Target, a phage adaptor protein from the Rhizobium/Agrobacterium group (possibly a single domain of it): MIATCAELIASVKDYSLRTDAPVEMLIQLAESEIAPMIKHYKALKTVDIPINANLTAPLPNDLHELRYVKVDNRNTKQVGVFGGVAPSSEVAFVVLDGLMHFSGYGELETAKVVYWSKIPALNASNPTNWLLTDYPSVYLYATLVQLYRWARDIDGEASASASLGQAMSALVIDDKRYNQSGTGYTFGGVDGW

Starting design, a 63-residue minibinder: DYYDYLDDNYSPEERKKIVAEAAAKIKDFAAQGASLAEQWRLYHHLARGFNEDEVAAFNRLLQ

This is the structural model for those sequences.
Amino acid sequence: MIATCAELIASVKDYSLRTDAPVEMLIQLAESEIAPMIKHYKALKTVDIPINANLTAPLPNDLHELRYVKVDNRNTKQVGVFGGVAPSSEVAFVVLDGLMHFSGYGELETAKVVYWSKIPALNASNPTNWLLTDYPSVYLYATLVQLYRWARDIDGEASASASLGQAMSALVIDDKRYNQSGTGYTFGGVDGW
Amino acid sequence: DYYDYLDDNYSPEERKKIVAEAAAKIKDFAAQGASLAEQWRLYHHLARGFNEDEVAAFNRLLQ
Repeated sequence: MIATCAELIASVKDYSLRTDAPVEMLIQLAESEIAPMIKHYKALKTVDIPINANLTAPLPNDLHELRYVKVDNRNTKQVGVFGGVAPSSEVAFVVLDGLMHFSGYGELETAKVVYWSKIPALNASNPTNWLLTDYPSVYLYATLVQLYRWARDIDGEASASASLGQAMSALVIDDKRYNQSGTGYTFGGVDGW
Repeated sequence: DYYDYLDDNYSPEERKKIVAEAAAKIKDFAAQGASLAEQWRLYHHLARGFNEDEVAAFNRLLQ
């Protein structure tokens, strides 16, 4: 069973039959490689952020990607600095320097921010996260890819990469099934992939 | 509303000049050291009066 960072390290050593690899560093490399690929319902968060008097609100500290923002129950449109305007019924915003800058008619009091959060890094101080708990094979094979790449073991890397692909497919399928259970993503385009 | 005001009061040639003058205001504001946030707020204020073709022209003048 792989429930903690320490158990992940032990499993990587046992699977590879190596005691000479810097597994803690290889976990960090694995995380940076897979993190951009993960938009999953277990990472989804909602927060209400007050809009300051200068019409700004900070982005959440653990933001990976915005899903959508509402201001006082009004739809918003994220625009570029010189990239157009929102419809008059909506609120426009730009992201500059870690802040959302809002513009729209009427009072703008609260931003409801829905986003995919970053997955906290595994280490001795943070020994588990939802990805390790629910998808331990993703962590195992992602770390083994890094180990075999570090060791220049082409066959081991290819095998671990194939296993990682299967583990990632299961994660993506679970997210797709969750989103399909009560969703029609027609006005947002395709669902989570 | 703002779109109706511009259509009612200005010829197409005058509207093109208004768009060019708006772009010059943003560029002058930037040259005075205005932040991107300040430039964006002025842009959004000016652009609210433009139709889709005018917003596209405004954006092209600004990059």

The site on the target combined strand residues (Leu55, Ala92 to Val94, Leu96 and His101 to Ser103) with loop residues, notably Asn54, Ser88 and the stretch from Val79 to Val85. The binder faced it mainly with its second helix. All structures and outcomes here were computed by prediction, not measured at the bench.

## Mutant 1: position 43

Tyr43Phe removed the hydroxyl from a binder ring that lay against the target's Phe82 and Gly84 and hydrogen-bonded to the Gly84 backbone. The mutant ranked lower than the starting design. It had no reliable pose, but that hydrogen bond may have mattered in this background.

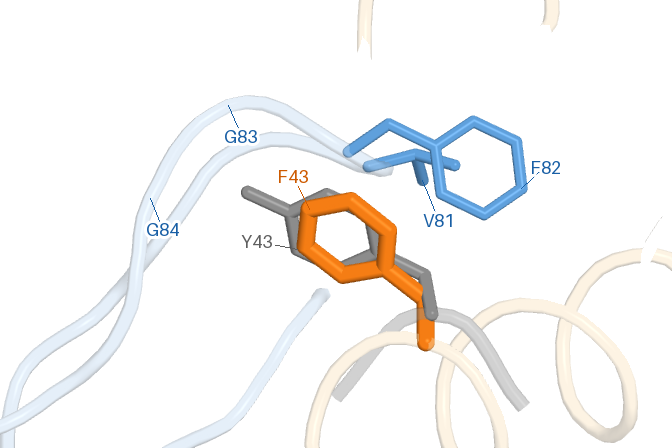
Tyr43Phe beside target Val81 to Gly84, with the old side chain gray, the new one orange and the target's residues blue. In every panel, a dashed line is a polar contact in that particular model; the description keeps to bonds found in a majority of the models.

## Mutant 2: positions 39, 40, 43 and 55

Gln39Glu, Trp40Tyr, Tyr43Phe and Val55Leu came together. The binder's Trp40 had nestled among target Val79, Val81, Ala92 to Val94 and His101 to Ser103. Its Gln39 and Tyr43 had met target Phe82, and its Val55 had grazed Gly84. This combination came out far behind in the prediction. No dependable pose emerged, and no single substitution could be blamed.

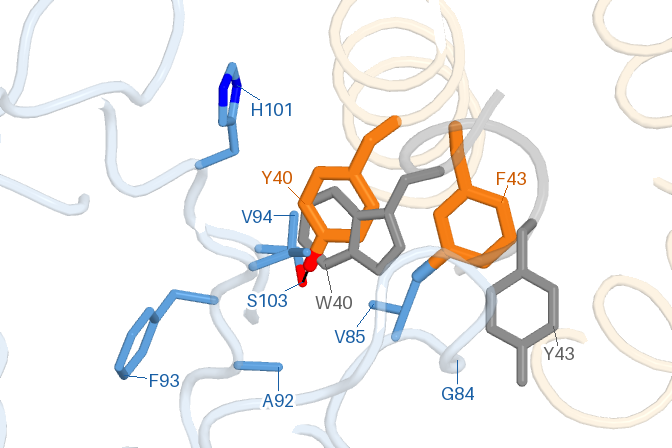
Trp40Tyr and Tyr43Phe with target Gly84, Val85, Ala92 to Val94, His101 and Ser103.

## Mutant 3: positions 40, 41, 44 and 49

Trp40Phe shrank the binder's central ring, alongside Arg41Lys, His44Phe and Gly49Asn. Arg41 had hydrogen-bonded to the target backbone at Asn54, Leu55 and Phe102, His44 had bonded to target Ser103, and Gly49 had no regular partner. The mutant was predicted to bind much worse. Its placement was uncertain, though disturbing the polar contacts at binder positions 41 and 44 could have contributed.

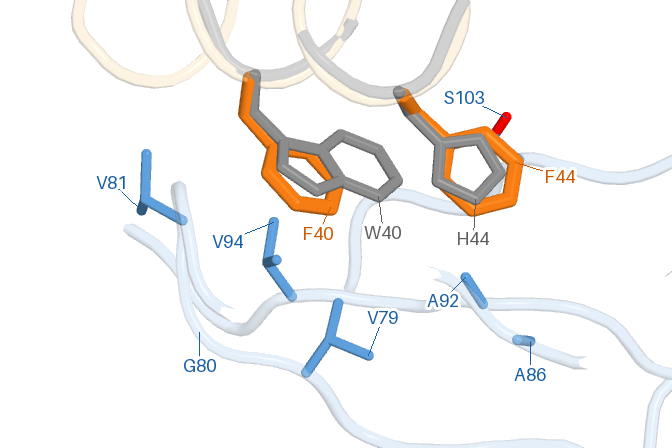
Trp40Phe and His44Phe laid onto the earlier pose, near target Val79, Val81, Ala92, Val94 and Ser103.

## Mutant 4: position 37

Ala37Thr put a branched side chain where the binder's methyl group rested on target His101. The modelled interaction got weaker, and the pose was unresolved. Threonine may have been too bulky here, and it also suits a helix less well than alanine.

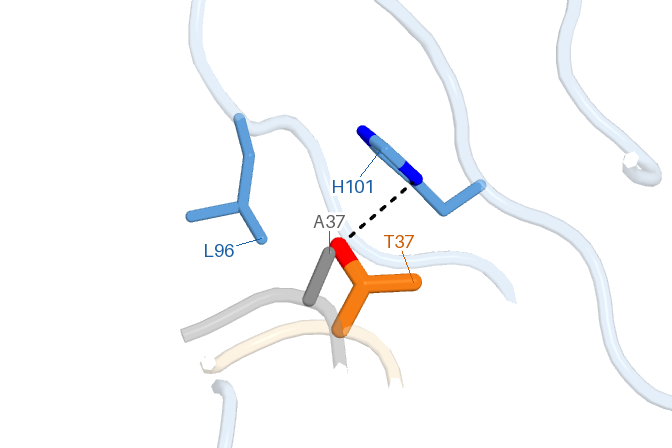
Ala37Thr next to target Leu96 and His101.

## Mutant 5: positions 41, 43, 44 and 54

Arg41Tyr, Tyr43Phe, His44Gln and Glu54Asp were combined. The first three replaced the binder's hydrogen-bonding partners for the target backbone around Leu55, for Gly84 and for Ser103, respectively. Binder Glu54 had no lasting contact. The set was predicted to stabilize the complex and became the running best.

Tyr41 kept a bond to the target's Leu55 backbone and packed against Leu55 and His101. Phe43 stayed on target Phe82 and Gly84, while Gln44 bonded to the Gly84 backbone and lay against Val85 and Ser103. Asp54 remained unengaged. In the binder's third helix, Val55 and Phe58 picked up target Gly83 and Phe82, though binder Ala37 eased away from His101. Gln44 may have taken over the role of the Tyr43 hydroxyl, but the gain belonged to the whole set.

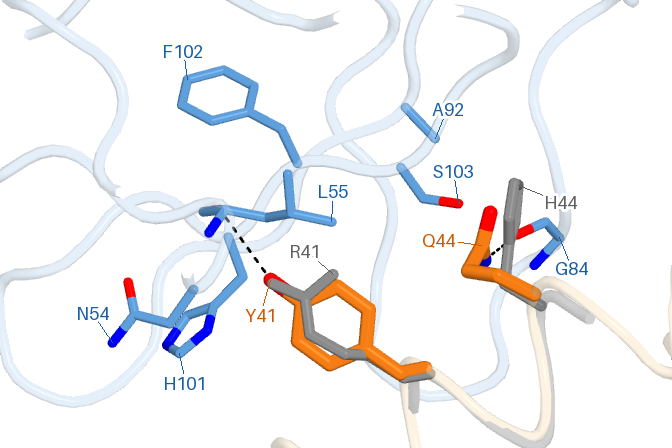
Arg41Tyr and His44Gln with target Asn54, Leu55, Gly84, Ala92 and His101 to Ser103.

## Mutant 6: position 37

Ala37Met lengthened a binder residue that now only brushed target Leu96 and His101. It ranked far below the running best. Methionine did reach target Val94, Leu96 and His101, so the added contacts did not explain the result. Together with the threonine, it suggested that the helix needed a small residue here to sit properly.

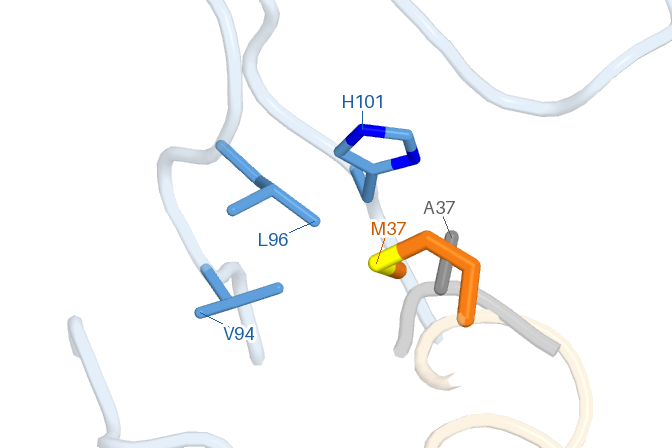
Ala37Met against target Val94, Leu96 and His101.

## Mutant 7: position 50

Phe50His changed a binder loop residue with no persistent target contact. The substitution was predicted to destabilize the complex severely, and left no trustworthy pose. Phe50 may have supported the binder's own fold, a job for which a smaller, more polar ring is poorly suited.

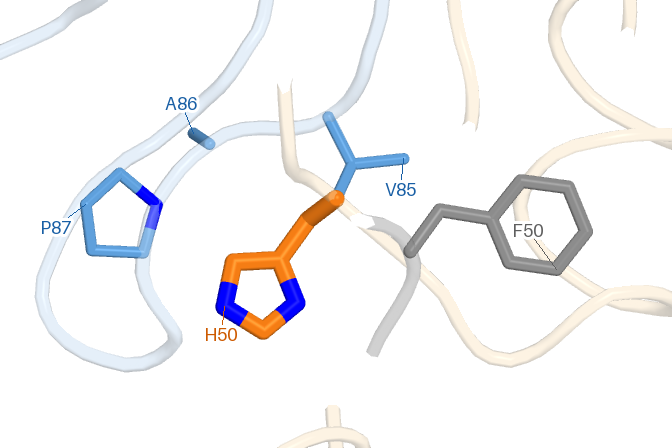
Phe50His laid onto the earlier pose, near target Val85, Ala86 and Pro87.

## Mutant 8: position 50

Phe50Leu placed an aliphatic side chain at the same binder site, clear of the target. It came out behind in the prediction. Leucine made no steady contact either, but binder Val55 and Phe58 lost target Gly83 and Phe82, while binder Asn59 gained Phe82. Phenylalanine probably helped position the third helix, and leucine seemed a closer substitute than histidine.

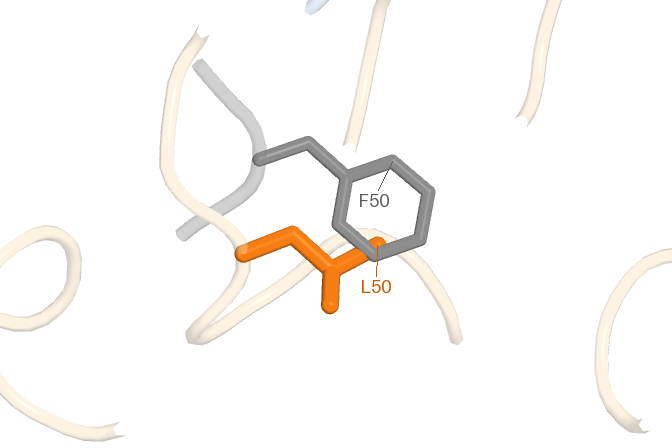
Phe50Leu, with no target residue close enough to be drawn.

## Mutant 9: position 43

Phe43Tyr returned the hydroxyl to the binder ring lying on target Phe82 and Gly84. The ranking was essentially unchanged, and Phe43 was kept. The bond to the Gly84 backbone reappeared, but binder Asp1 lost a bond to target Ser88, and binder Val55 and Phe58 lost their packing. These changes may have cancelled out, or Gln44 may have made the hydroxyl redundant.

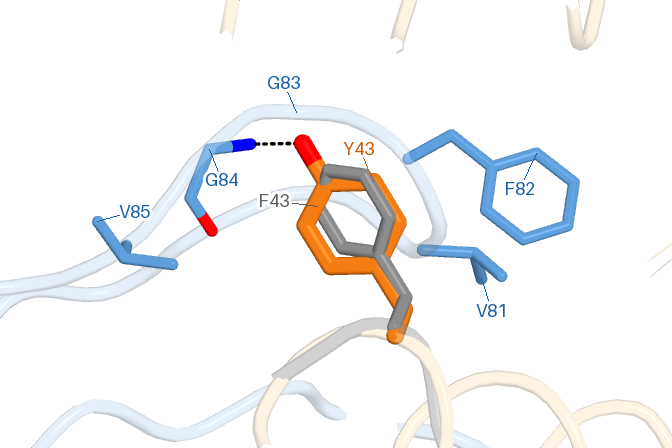
Phe43Tyr alongside target Val81 to Val85.

## Mutant 10: position 36

Leu36Trp enlarged a binder residue in only glancing contact with target Val81 and Leu96. The modelled interaction got much weaker. No convincing pose was found, and the rigid indole may simply have been too large for this edge of the site.

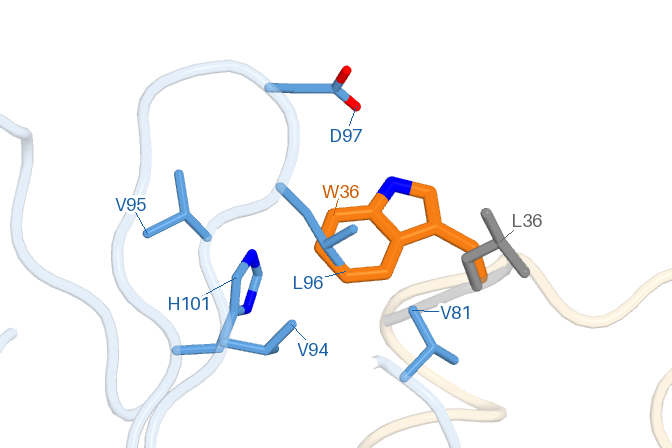
Leu36Trp laid onto the earlier pose, near target Val81, Val94 to Asp97 and His101.

## Mutant 11: position 40

Trp40Phe, now on its own, trimmed the binder ring seated between the target's Val79 and Val81 and its strands. It was predicted to bind better and was carried forward as the running best. Phe40 kept target Val79, Val81, Phe93, Val94, His101 and Ser103, giving up Ala92 and Phe102. A compact, nonpolar ring probably fitted this valine-lined pocket more comfortably. The same substitution had been in mutant 3, whose poor showing thus likely reflected the accompanying changes or the earlier background.

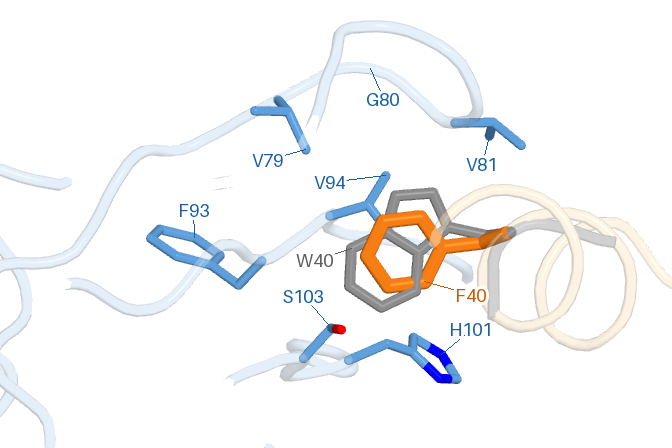
Trp40Phe among target Val79 to Val81, Phe93, Val94, His101 and Ser103.

## Mutant 12: positions 39, 41, 44 and 55

Gln39Tyr, Tyr41Lys, Gln44Met and Val55Ile were made at once. Binder Gln39 and Val55 had touched target Phe82 and Gly83. Tyr41 had bonded to the target's Leu55 and Phe102 backbone, and Gln44 to its Gly84 and Ser103. The mutant ranked far lower, with no credible pose. Methionine cannot reproduce an amide's hydrogen bonds and lysine offers no ring for packing, but neither effect was isolated.

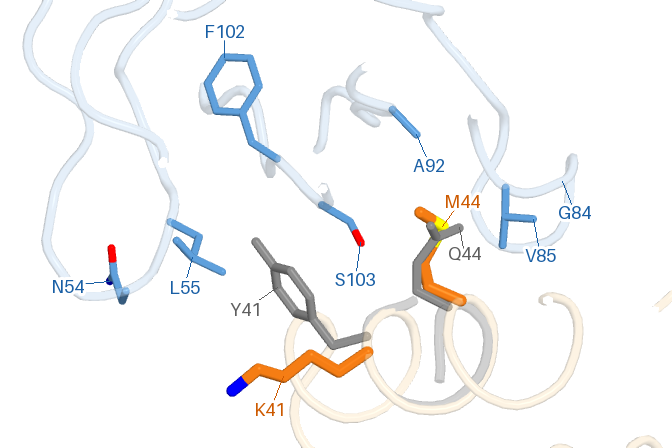
Gln44Met and Tyr41Lys laid onto the earlier pose, near target Asn54, Leu55, Gly84, Val85, Phe102 and Ser103.

## Mutant 13: positions 3, 26, 37 and 40

Tyr3Phe, Ile26Val, Ala37Leu and Phe40Leu altered binder residues that had, in turn, skimmed target Ser88, touched Phe82, rested on His101 and filled the central pocket. Together they were predicted to destabilize the complex greatly.

The binder shifted. Phe3 met target Tyr105, Val26 stayed on Phe82, and both new leucines reached Leu96, with Leu40 leaving Val79, Phe93 and Ser103. Binder Tyr41 traded its bonds to the target's Leu55 and Phe102 backbone for one to His101. Extra bulk at 37 and the missing ring at 40 may have jointly displaced the helix.

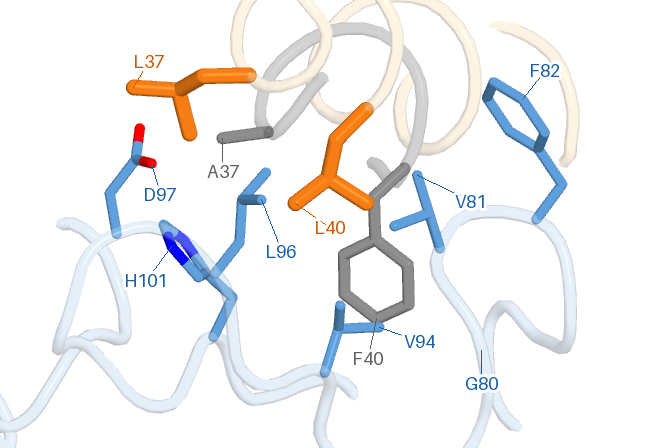
Phe40Leu and Ala37Leu with target Val81, Phe82, Val94, Leu96 and His101.

## Mutant 14: position 44

Gln44Asn took one methylene from the binder side chain that packed on target Val85 and bonded to Ser103 and the Gly84 backbone. The result came out far behind in the prediction. Asn44 still touched Ser103 but made neither hydrogen bond, apparently being too short to span the gap. Binder Phe40 also lost target Val79, and binder Tyr41 swapped its backbone bond to Phe102 for one to Asn54.

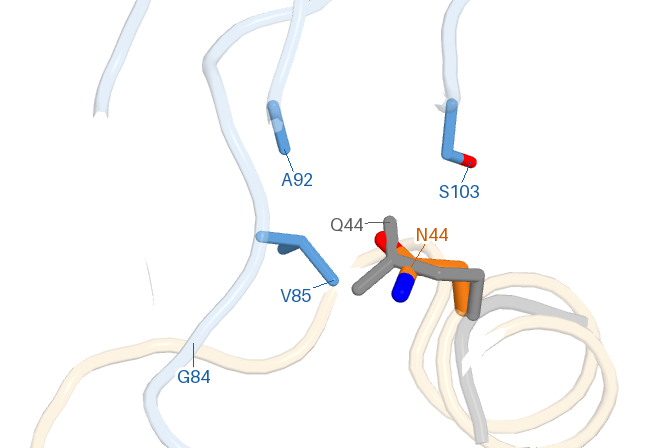
Gln44Asn with target Gly84, Val85, Ala92 and Ser103.

## Mutant 15: positions 37, 39, 43 and 55

Ala37Ser, Gln39His, Phe43Ile and Val55Ile changed the binder's contact with target His101 and its cover over Phe82 to Gly84. Predicted binding was much worse, and the pose could not be established. Losing the flat ring at 43, well suited to a glycine-rich loop, was one possible cause among the four.

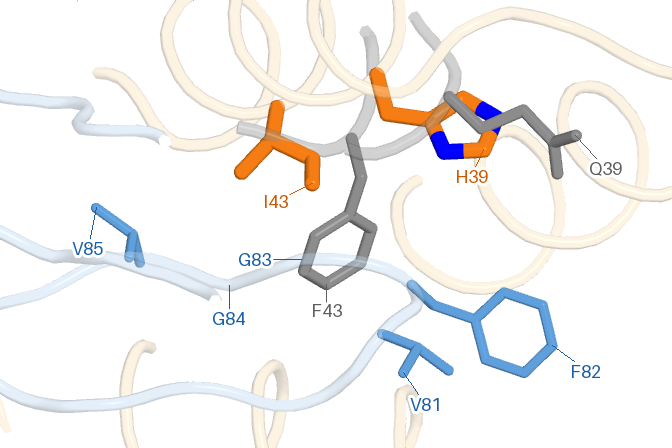
Phe43Ile and Gln39His beside target Val81 to Val85.

## Mutant 16: position 36

Leu36Glu introduced a charge where the binder leaned on target Leu96. The modelled interaction held about level, and the running best kept its leucine. Glu36 packed on target Val81 and Leu96, presumably using its methylenes while the carboxylate stayed in solvent. Bulk appeared to matter more here than polarity.

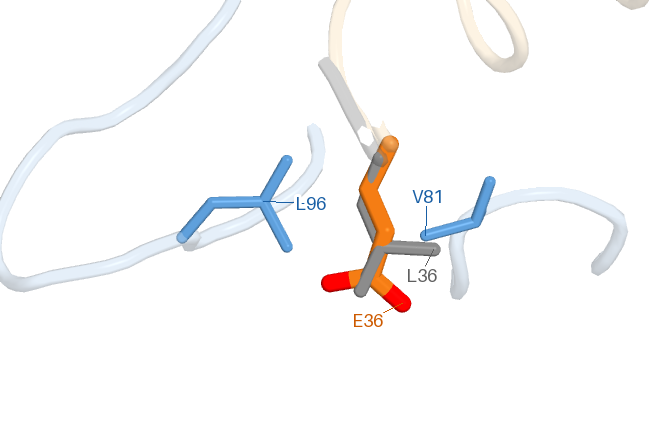
Leu36Glu next to target Val81 and Leu96.

## Mutant 17: position 40

Phe40Tyr added a hydroxyl to the binder ring enclosed by target Val79, Val81, Phe93, Val94, His101 and Ser103. It ranked lower. Tyr40 formed hydrogen bonds to the target backbone at Ala92 and His101 but lost Val79. Those bonds may not have repaid the cost of burying a hydroxyl and resetting the ring.

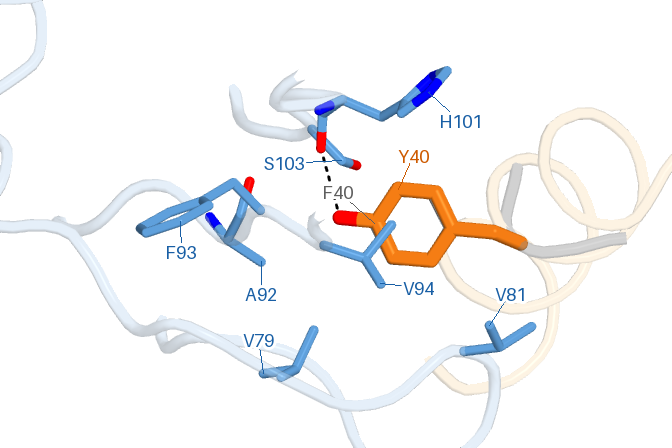
Phe40Tyr among target Val79, Val81, Ala92 to Val94, His101 and Ser103.

## What the target wants

The overall best was mutant 11, carrying Trp40Phe, Arg41Tyr, Tyr43Phe, His44Gln and Glu54Asp. It ranked far higher than the start, with a confidently predicted interface.

Final design: DYYDYLDDNYSPEERKKIVAEAAAKIKDFAAQGASLAEQFYLFQHLARGFNEDDVAAFNRLLQ

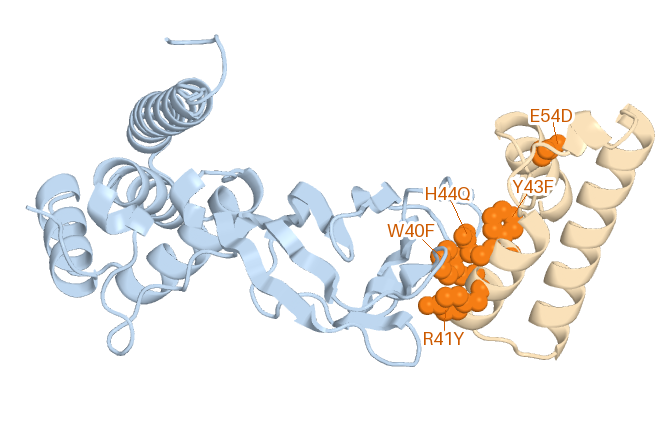
The final complex, with the target pale blue, the binder pale orange and the side chains that differ from the start as orange spheres.

The predictions favored an interface carried by binder positions 40, 41, 43 and 44. At 40, phenylalanine suited the pocket better than tryptophan or tyrosine. At 44, they favored glutamine, long enough to bridge target Gly84 and Ser103. Alongside it, either phenylalanine or tyrosine at 43 could cover target Phe82 and Gly84. Tyrosine at 41 joined packing with bonds to the target's Leu55 and Phe102 backbone, although its benefit was never tested alone. Binder Ile26, Gln39, Phe58, Asn59 and Leu62 gathered around target Phe82, with binder Val55 on Gly83.

At the margins, the predictions favored alanine at binder position 37, leucine or glutamate at 36, and phenylalanine at 50, despite its lack of steady target contact. They argued against added bulk at 36 or 37, a shorter amide at 44 and a hydroxyl on the ring at 40, even where the change brought new contacts.